User: Which surface does this minibinder cover on its target, archease from Methanocella?

Target sequence: MDMKRFEYLEHTADAEFIAYGRTVDEAFENSALAMASLMVDPATVSASVEKDVELTGDALDMLLYDWLSELLYIFEVDRLVFGRFGVHVTEGGEYSLKAKVWGESIEKHPDVFLHIKAVTFHGLRFEKRNNIYEAQVVLDI

Starting binder sequence: NKEVEMIIKQSKKNLKEVKAAKELMKGDPELFAELDELEKEIEDLLVEAEHIYNNPELIEADKGLVDRVEKANQKLMHLKFTLRAKIAQ

Advisor: The site combines a helical face of the target, running from Asp61 to Tyr73, with neighbouring strands and loops that include Thr56, Lys117 to Leu124, and Asp140. The structures are computed rather than measured, as is every verdict on whether binding rises, falls or holds.

User: Each trial mutates the best binder so far, the parent. Take p.Glu3Tyr, in binder helix 1. The starting design has no reliable pose, so Glu3 has no known partner. In the model, does this tighten or loosen the complex?

Advisor: It loosens the modelled complex. The aromatic replacement also leaves the pose uncertain, so contacts cannot explain the drop.

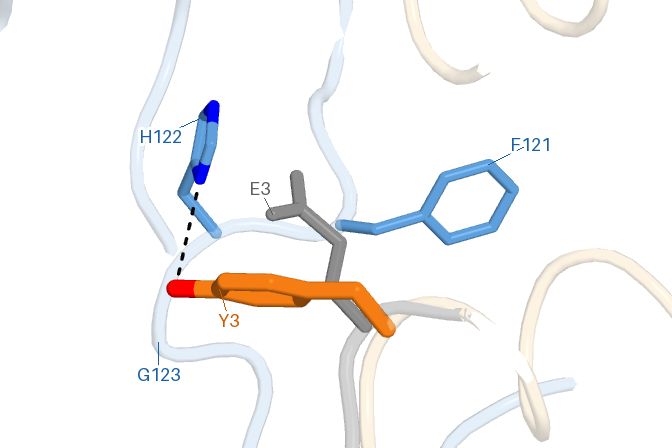
The p.Glu3Tyr site near target Phe121, His122 and Gly123, with the old side chain gray, the new one orange and target residues blue. In every panel, a dashed line is a polar contact in that particular model; the description keeps to bonds found in a majority of the models.

User: What consequence does p.Lys9Val/p.Lys13Glu have for binding? Both lysines are in helix 1, with no established contacts.

Advisor: Predicted binding becomes weaker. Two positive charges go and a negative one arrives, but without a dependable pose, any link to the outcome is a guess.

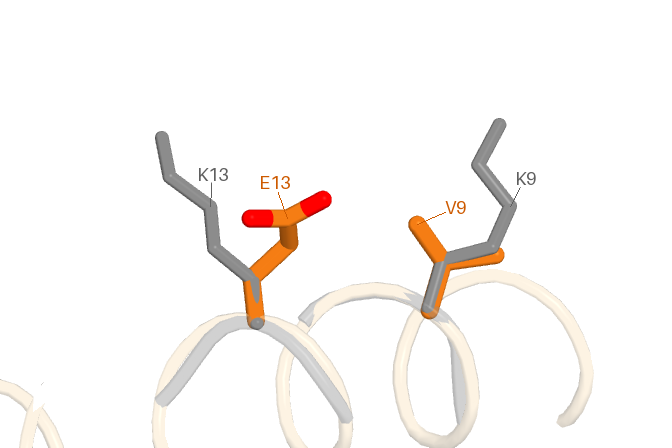
The p.Lys9Val/p.Lys13Glu sites, with the old binder overlaid on the new pose and no target residue near enough to draw.

User: Quick sanity check on p.Glu3Asp/p.Lys13Arg, at two of those same positions: gain, loss, or wash?

Advisor: A predicted loss. Both mutations preserve charge while altering reach, and the binder still finds no convincing placement.

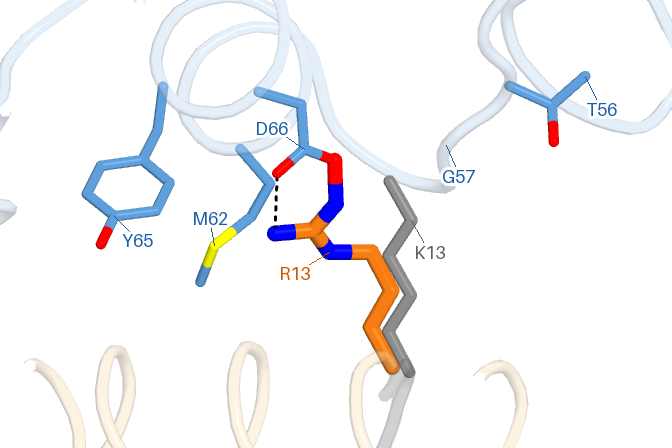
The p.Lys13Arg site with target Thr56, Met62, Tyr65 and Asp66.

User: Does p.Glu3Arg/p.Glu70Asp tighten or loosen the modelled complex? Binder Glu70 is in helix 3 and, like Glu3, has no assigned partner.

Advisor: The model has it loosening. Reversing one charge and shortening another acidic side chain leaves the docking unresolved, with no clear cause for the decline.

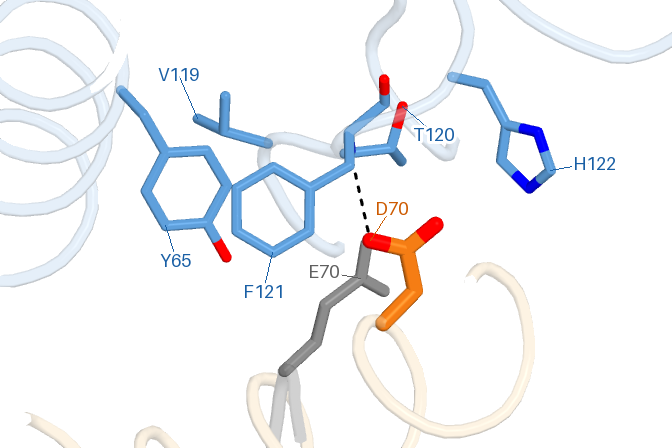
The binder's p.Glu70Asp site with target Tyr65, Val119, Thr120, Phe121 and His122.

User: What does p.Lys13Arg do to binding on its own, with Lys13's partners still unknown?

Advisor: Binding is predicted to weaken, again without a trustworthy pose. Arginine is disfavored here even alone, though the comparison is between two uncertain complexes.

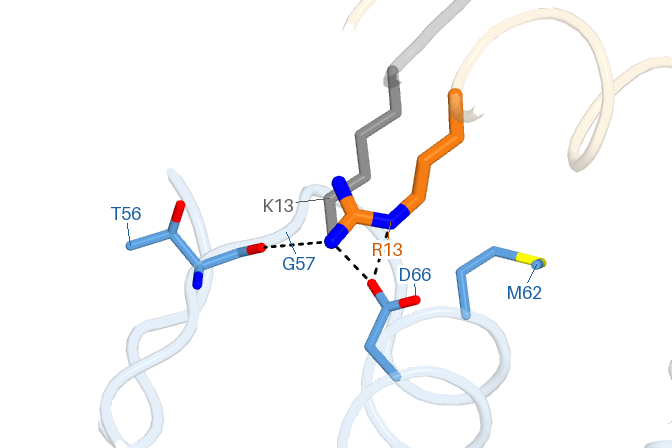
The p.Lys13Arg site with target Thr56, Gly57, Met62 and Asp66.

User: Gain, loss, or wash for p.Met6Gln/p.Lys13Leu? Neither helix 1 residue has a defined contact yet.

Advisor: A computed loss. Position 6 turns polar and position 13 hydrophobic, but the pose remains too doubtful to blame either. The starting design is still the parent.

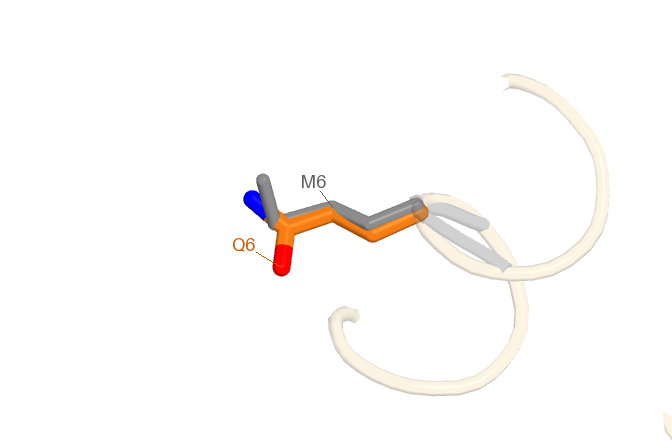
The p.Met6Gln site, with the old binder overlaid on the new pose and no target residue within drawing range.

User: Does p.Phe81His tighten or loosen the complex in the model? Phe81, in helix 3, has no assignable contacts either.

Advisor: It tightens the modelled complex, and a credible pose emerges. His81 hydrogen-bonds to target Glu70 and rests against target Tyr73. Histidine probably suits this spot because it keeps a flat ring while offering the acid a hydrogen-bond donor, which phenylalanine lacks. This becomes the parent.

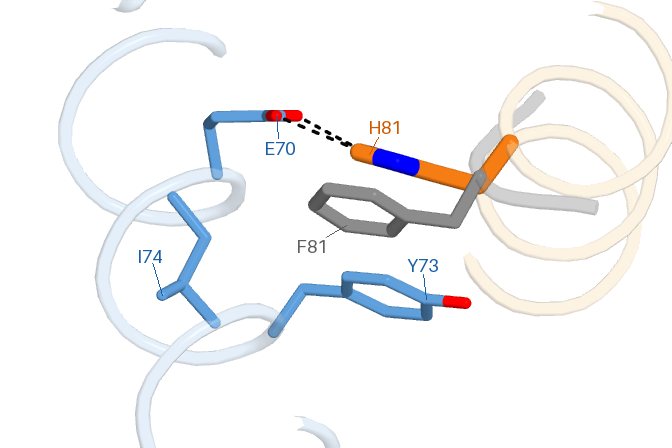
The p.Phe81His site with target Glu70, Tyr73 and Ile74.

User: What consequence does p.Glu3Gln/p.His78Gln have? Binder Glu3 lies against target His122, and His78, in helix 3, hydrogen-bonds to target Tyr73.

Advisor: Predicted binding becomes weaker, and the pose turns unreliable again. Either residue may have helped hold the binder in place, but this pair cannot tell us which. The parent stays.

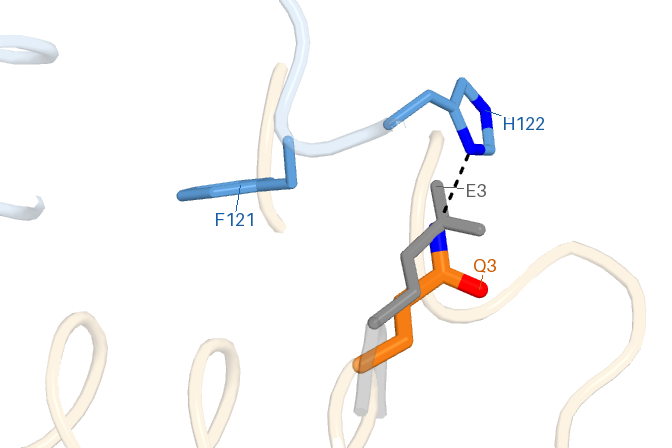
The p.Glu3Gln site with target Phe121 and His122.

User: Quick check on p.His78Asn/p.Arg84Glu: gain, loss, or wash? His78 has that bond to Tyr73, while Arg84, also in helix 3, only grazes target Glu70.

Advisor: A loss, as computed. Asn78 touches target Tyr73 without the hydrogen bond, and Glu84 has no lasting contact. Binder Ile7 picks up target Phe121, but binder Asn73 loses its hydrogen bond to target Tyr65. The missing bonds or the added negative charge near target Glu70 could be responsible. Neither mutation is kept.

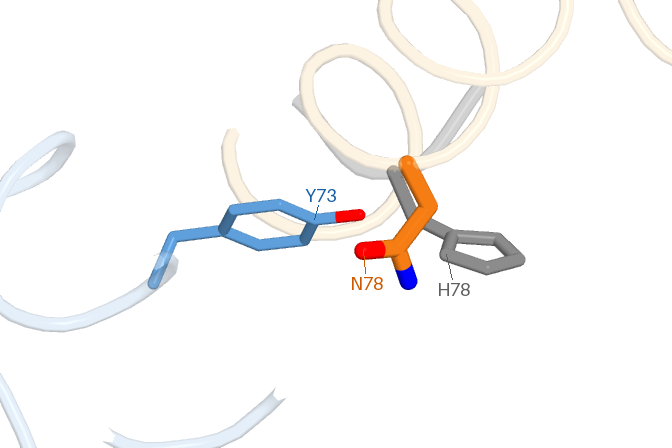
The p.His78Asn site with target Tyr73.

User: Does p.Lys2Arg/p.Gln10His tighten or loosen the modelled complex? In helix 1, Lys2 has no consistent partner, and Gln10 sits against target Met62, Tyr65 and Phe121.

Advisor: It tightens it greatly in the prediction. Arg2 forms a salt bridge with target Asp61, while His10 retains the packing and adds a hydrogen bond to target Asp66. Binder Glu3 and Ile7 settle against target Phe121, and Glu3 hydrogen-bonds to target His122, although the binder's Asn73 bond to Tyr65 goes.

Pairing with acids on the edge of a hydrophobic patch plausibly seats helix 1 better. The credit belongs to the two mutations jointly, and both enter the parent.

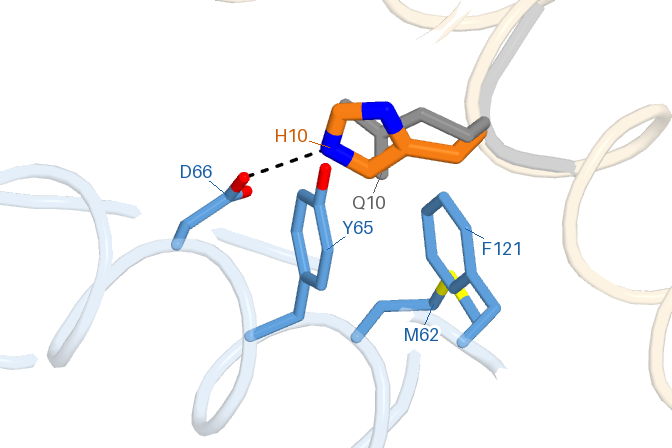
The p.Gln10His site with target Met62, Tyr65, Asp66 and Phe121.

User: How does p.Glu3Trp/p.His81Val affect binding? Glu3 has those contacts with Phe121 and His122, and His81 still engages target Glu70 and Tyr73.

Advisor: Predicted binding becomes much weaker, and the binder shifts. Trp3 merely brushes target Phe121, while Val81 packs against target Tyr73 and Val77 but cannot bond to the acid. Binder Asn73 regains Tyr65, yet His10 loses its bond to target Asp66, Lys13 its bond to the target's Thr56 backbone, and binder Glu70 its contact with target Ala118. Removing polar anchors from both helices likely outweighs any hydrophobic benefit. The parent stands.

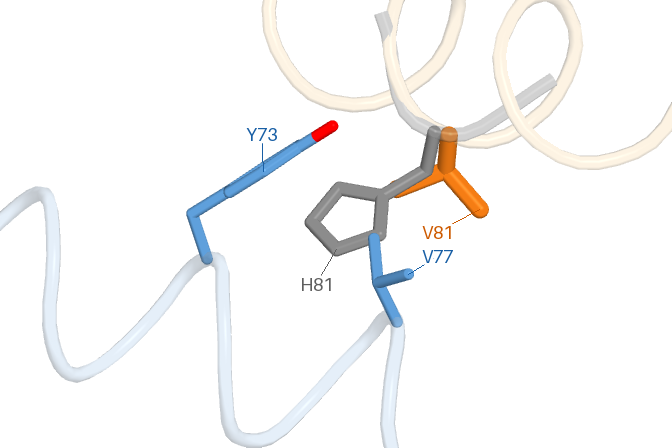
The p.His81Val site with target Tyr73 and Val77, the old binder overlaid on the new pose.

User: And p.Met77Ile: gain, loss, or wash? Met77, in helix 3, nestles against target Ser69 and Tyr73.

Advisor: A predicted gain, and it is carried forward. Ile77 touches the same residues, so the contacts alone do not explain it. Perhaps the stiffer, branched side chain fits more snugly or gives up less freedom on binding.

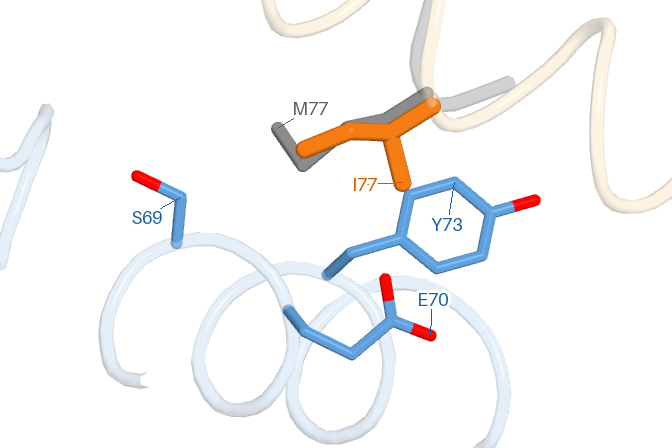
The p.Met77Ile site with target Ser69, Glu70 and Tyr73.

User: In the model, does p.His10Gln/p.His78Lys tighten or loosen things? His10 contacts target Met62, Tyr65, Phe121 and Asp66, and His78 both packs against and hydrogen-bonds to target Tyr73.

Advisor: The modelled complex loosens sharply, so the parent is retained. Gln10 keeps all those partners, including the Asp66 hydrogen bond, whereas Lys78 keeps the packing but loses its bond. Binder Glu3 also stops packing on target Phe121 and His122, and binder Asp67 no longer sits near the like charge of target Asp140.

This points toward position 78, where every replacement has been part of a predicted loss. None was made alone, however, and the ring at position 10 may matter too.

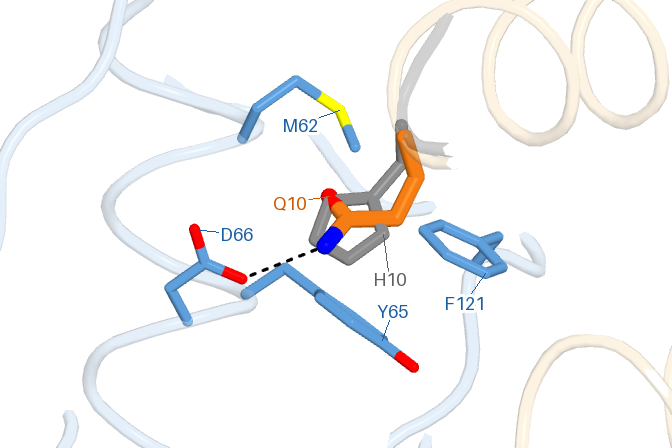
The p.His10Gln site with target Met62, Tyr65, Asp66 and Phe121.

User: What consequence does p.Val18Ile/p.Glu70Gln have? Val18, in helix 1, makes no regular target contact. Binder Glu70 leans on target Ala118, close to the negative Asp140.

Advisor: Essentially none; predicted binding is about the same, and the parent stays. Ile18 remains off the interface. Gln70 keeps Ala118 and removes the like-charge pairing, while binder Arg84 gains a salt bridge with target Glu70. These look helpful, and the contacts leave it unclear why no benefit follows.

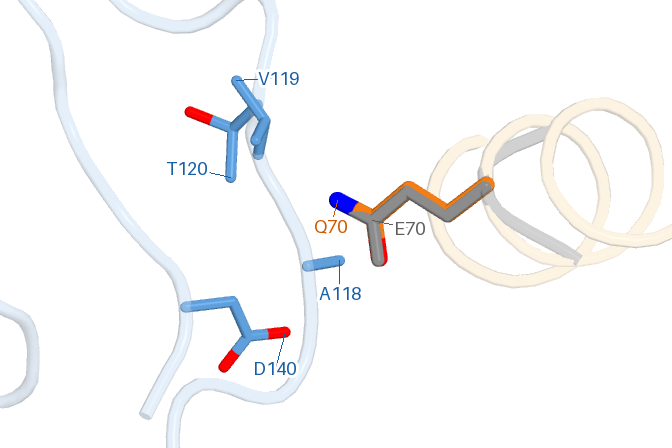
The binder's p.Glu70Gln site with target Ala118, Val119, Thr120 and Asp140.

User: Sanity check on p.Lys9Ala/p.Leu65Phe: gain, loss, or wash? Lys9 touches target Met62, and Leu65, in helix 3, has no stable target contact.

Advisor: A wash in the model, so neither is adopted. Ala9 still reaches target Met62, and Phe65 stays clear of the target. The lysine's length and charge seem dispensable, unless the mutations offset each other.

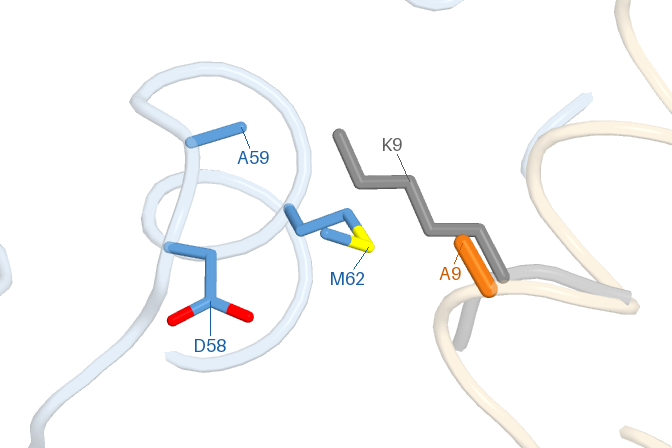
The p.Lys9Ala site with target Asp58, Ala59 and Met62.

User: Does p.Lys9Ala alone, at that same Met62 contact, tighten or loosen the modelled complex?

Advisor: Neither; the modelled complex is about as strong as before, and the parent stays. This time Ala9 has no persistent target contact, which suggests that touching Met62 from here contributes little.

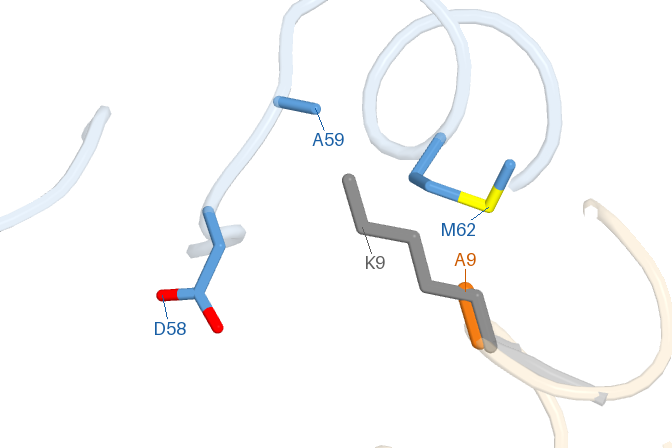
The p.Lys9Ala site, mutated alone, with target Asp58, Ala59 and Met62.

User: Which design comes out best overall?

Advisor: The one carrying p.Lys2Arg/p.Gln10His/p.Met77Ile/p.Phe81His. It has a confidently modelled interface and is predicted to bind far better than the start.

Its sequence: NREVEMIIKHSKKNLKEVKAAKELMKGDPELFAELDELEKEIEDLLVEAEHIYNNPELIEADKGLVDRVEKANQKLIHLKHTLRAKIAQ

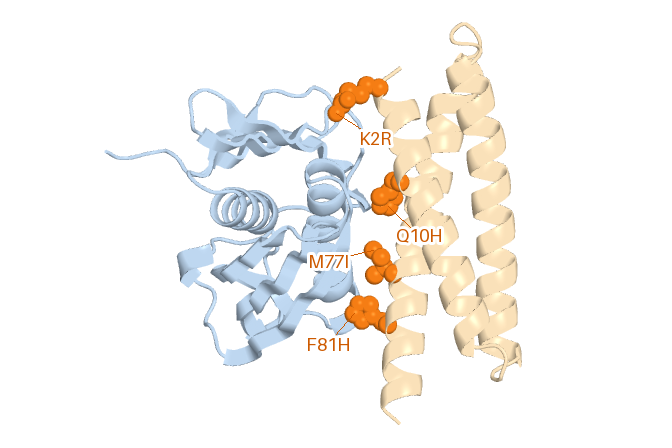
The whole final complex, with the target pale blue, the binder pale orange and side chains that differ from the start as orange spheres.

User: So what does this target want from a binder?

Advisor: The predictions favor hydrophobic packing bordered by polar anchors, supplied by two helices. On binder helix 1, nonpolar Met6 and Ile7 meet target Phe121, with Met6 also covering Asp61, Met62 and Leu124. His10 packs into that patch while bonding to target Asp66. Positive side chains answer the target's acids, Arg2 at Asp61 and Lys13 at Asp66, and Glu3 hydrogen-bonds to target His122.

On helix 3, the predictions favor surrounding target Tyr73 with a branched hydrophobic residue at 77 and histidines at 78 and 81, which hydrogen-bond to that tyrosine and to target Glu70, respectively. Binder Gln74 adds a bond to the target's Lys117 backbone. Binder positions 9, 18, 65 and 70 appear tolerant of the substitutions tried.

The models argue against trading the polar anchors at 3 and 81 for hydrophobic side chains, and against replacing His78 or Lys13, though that evidence comes from paired mutations or uncertain poses.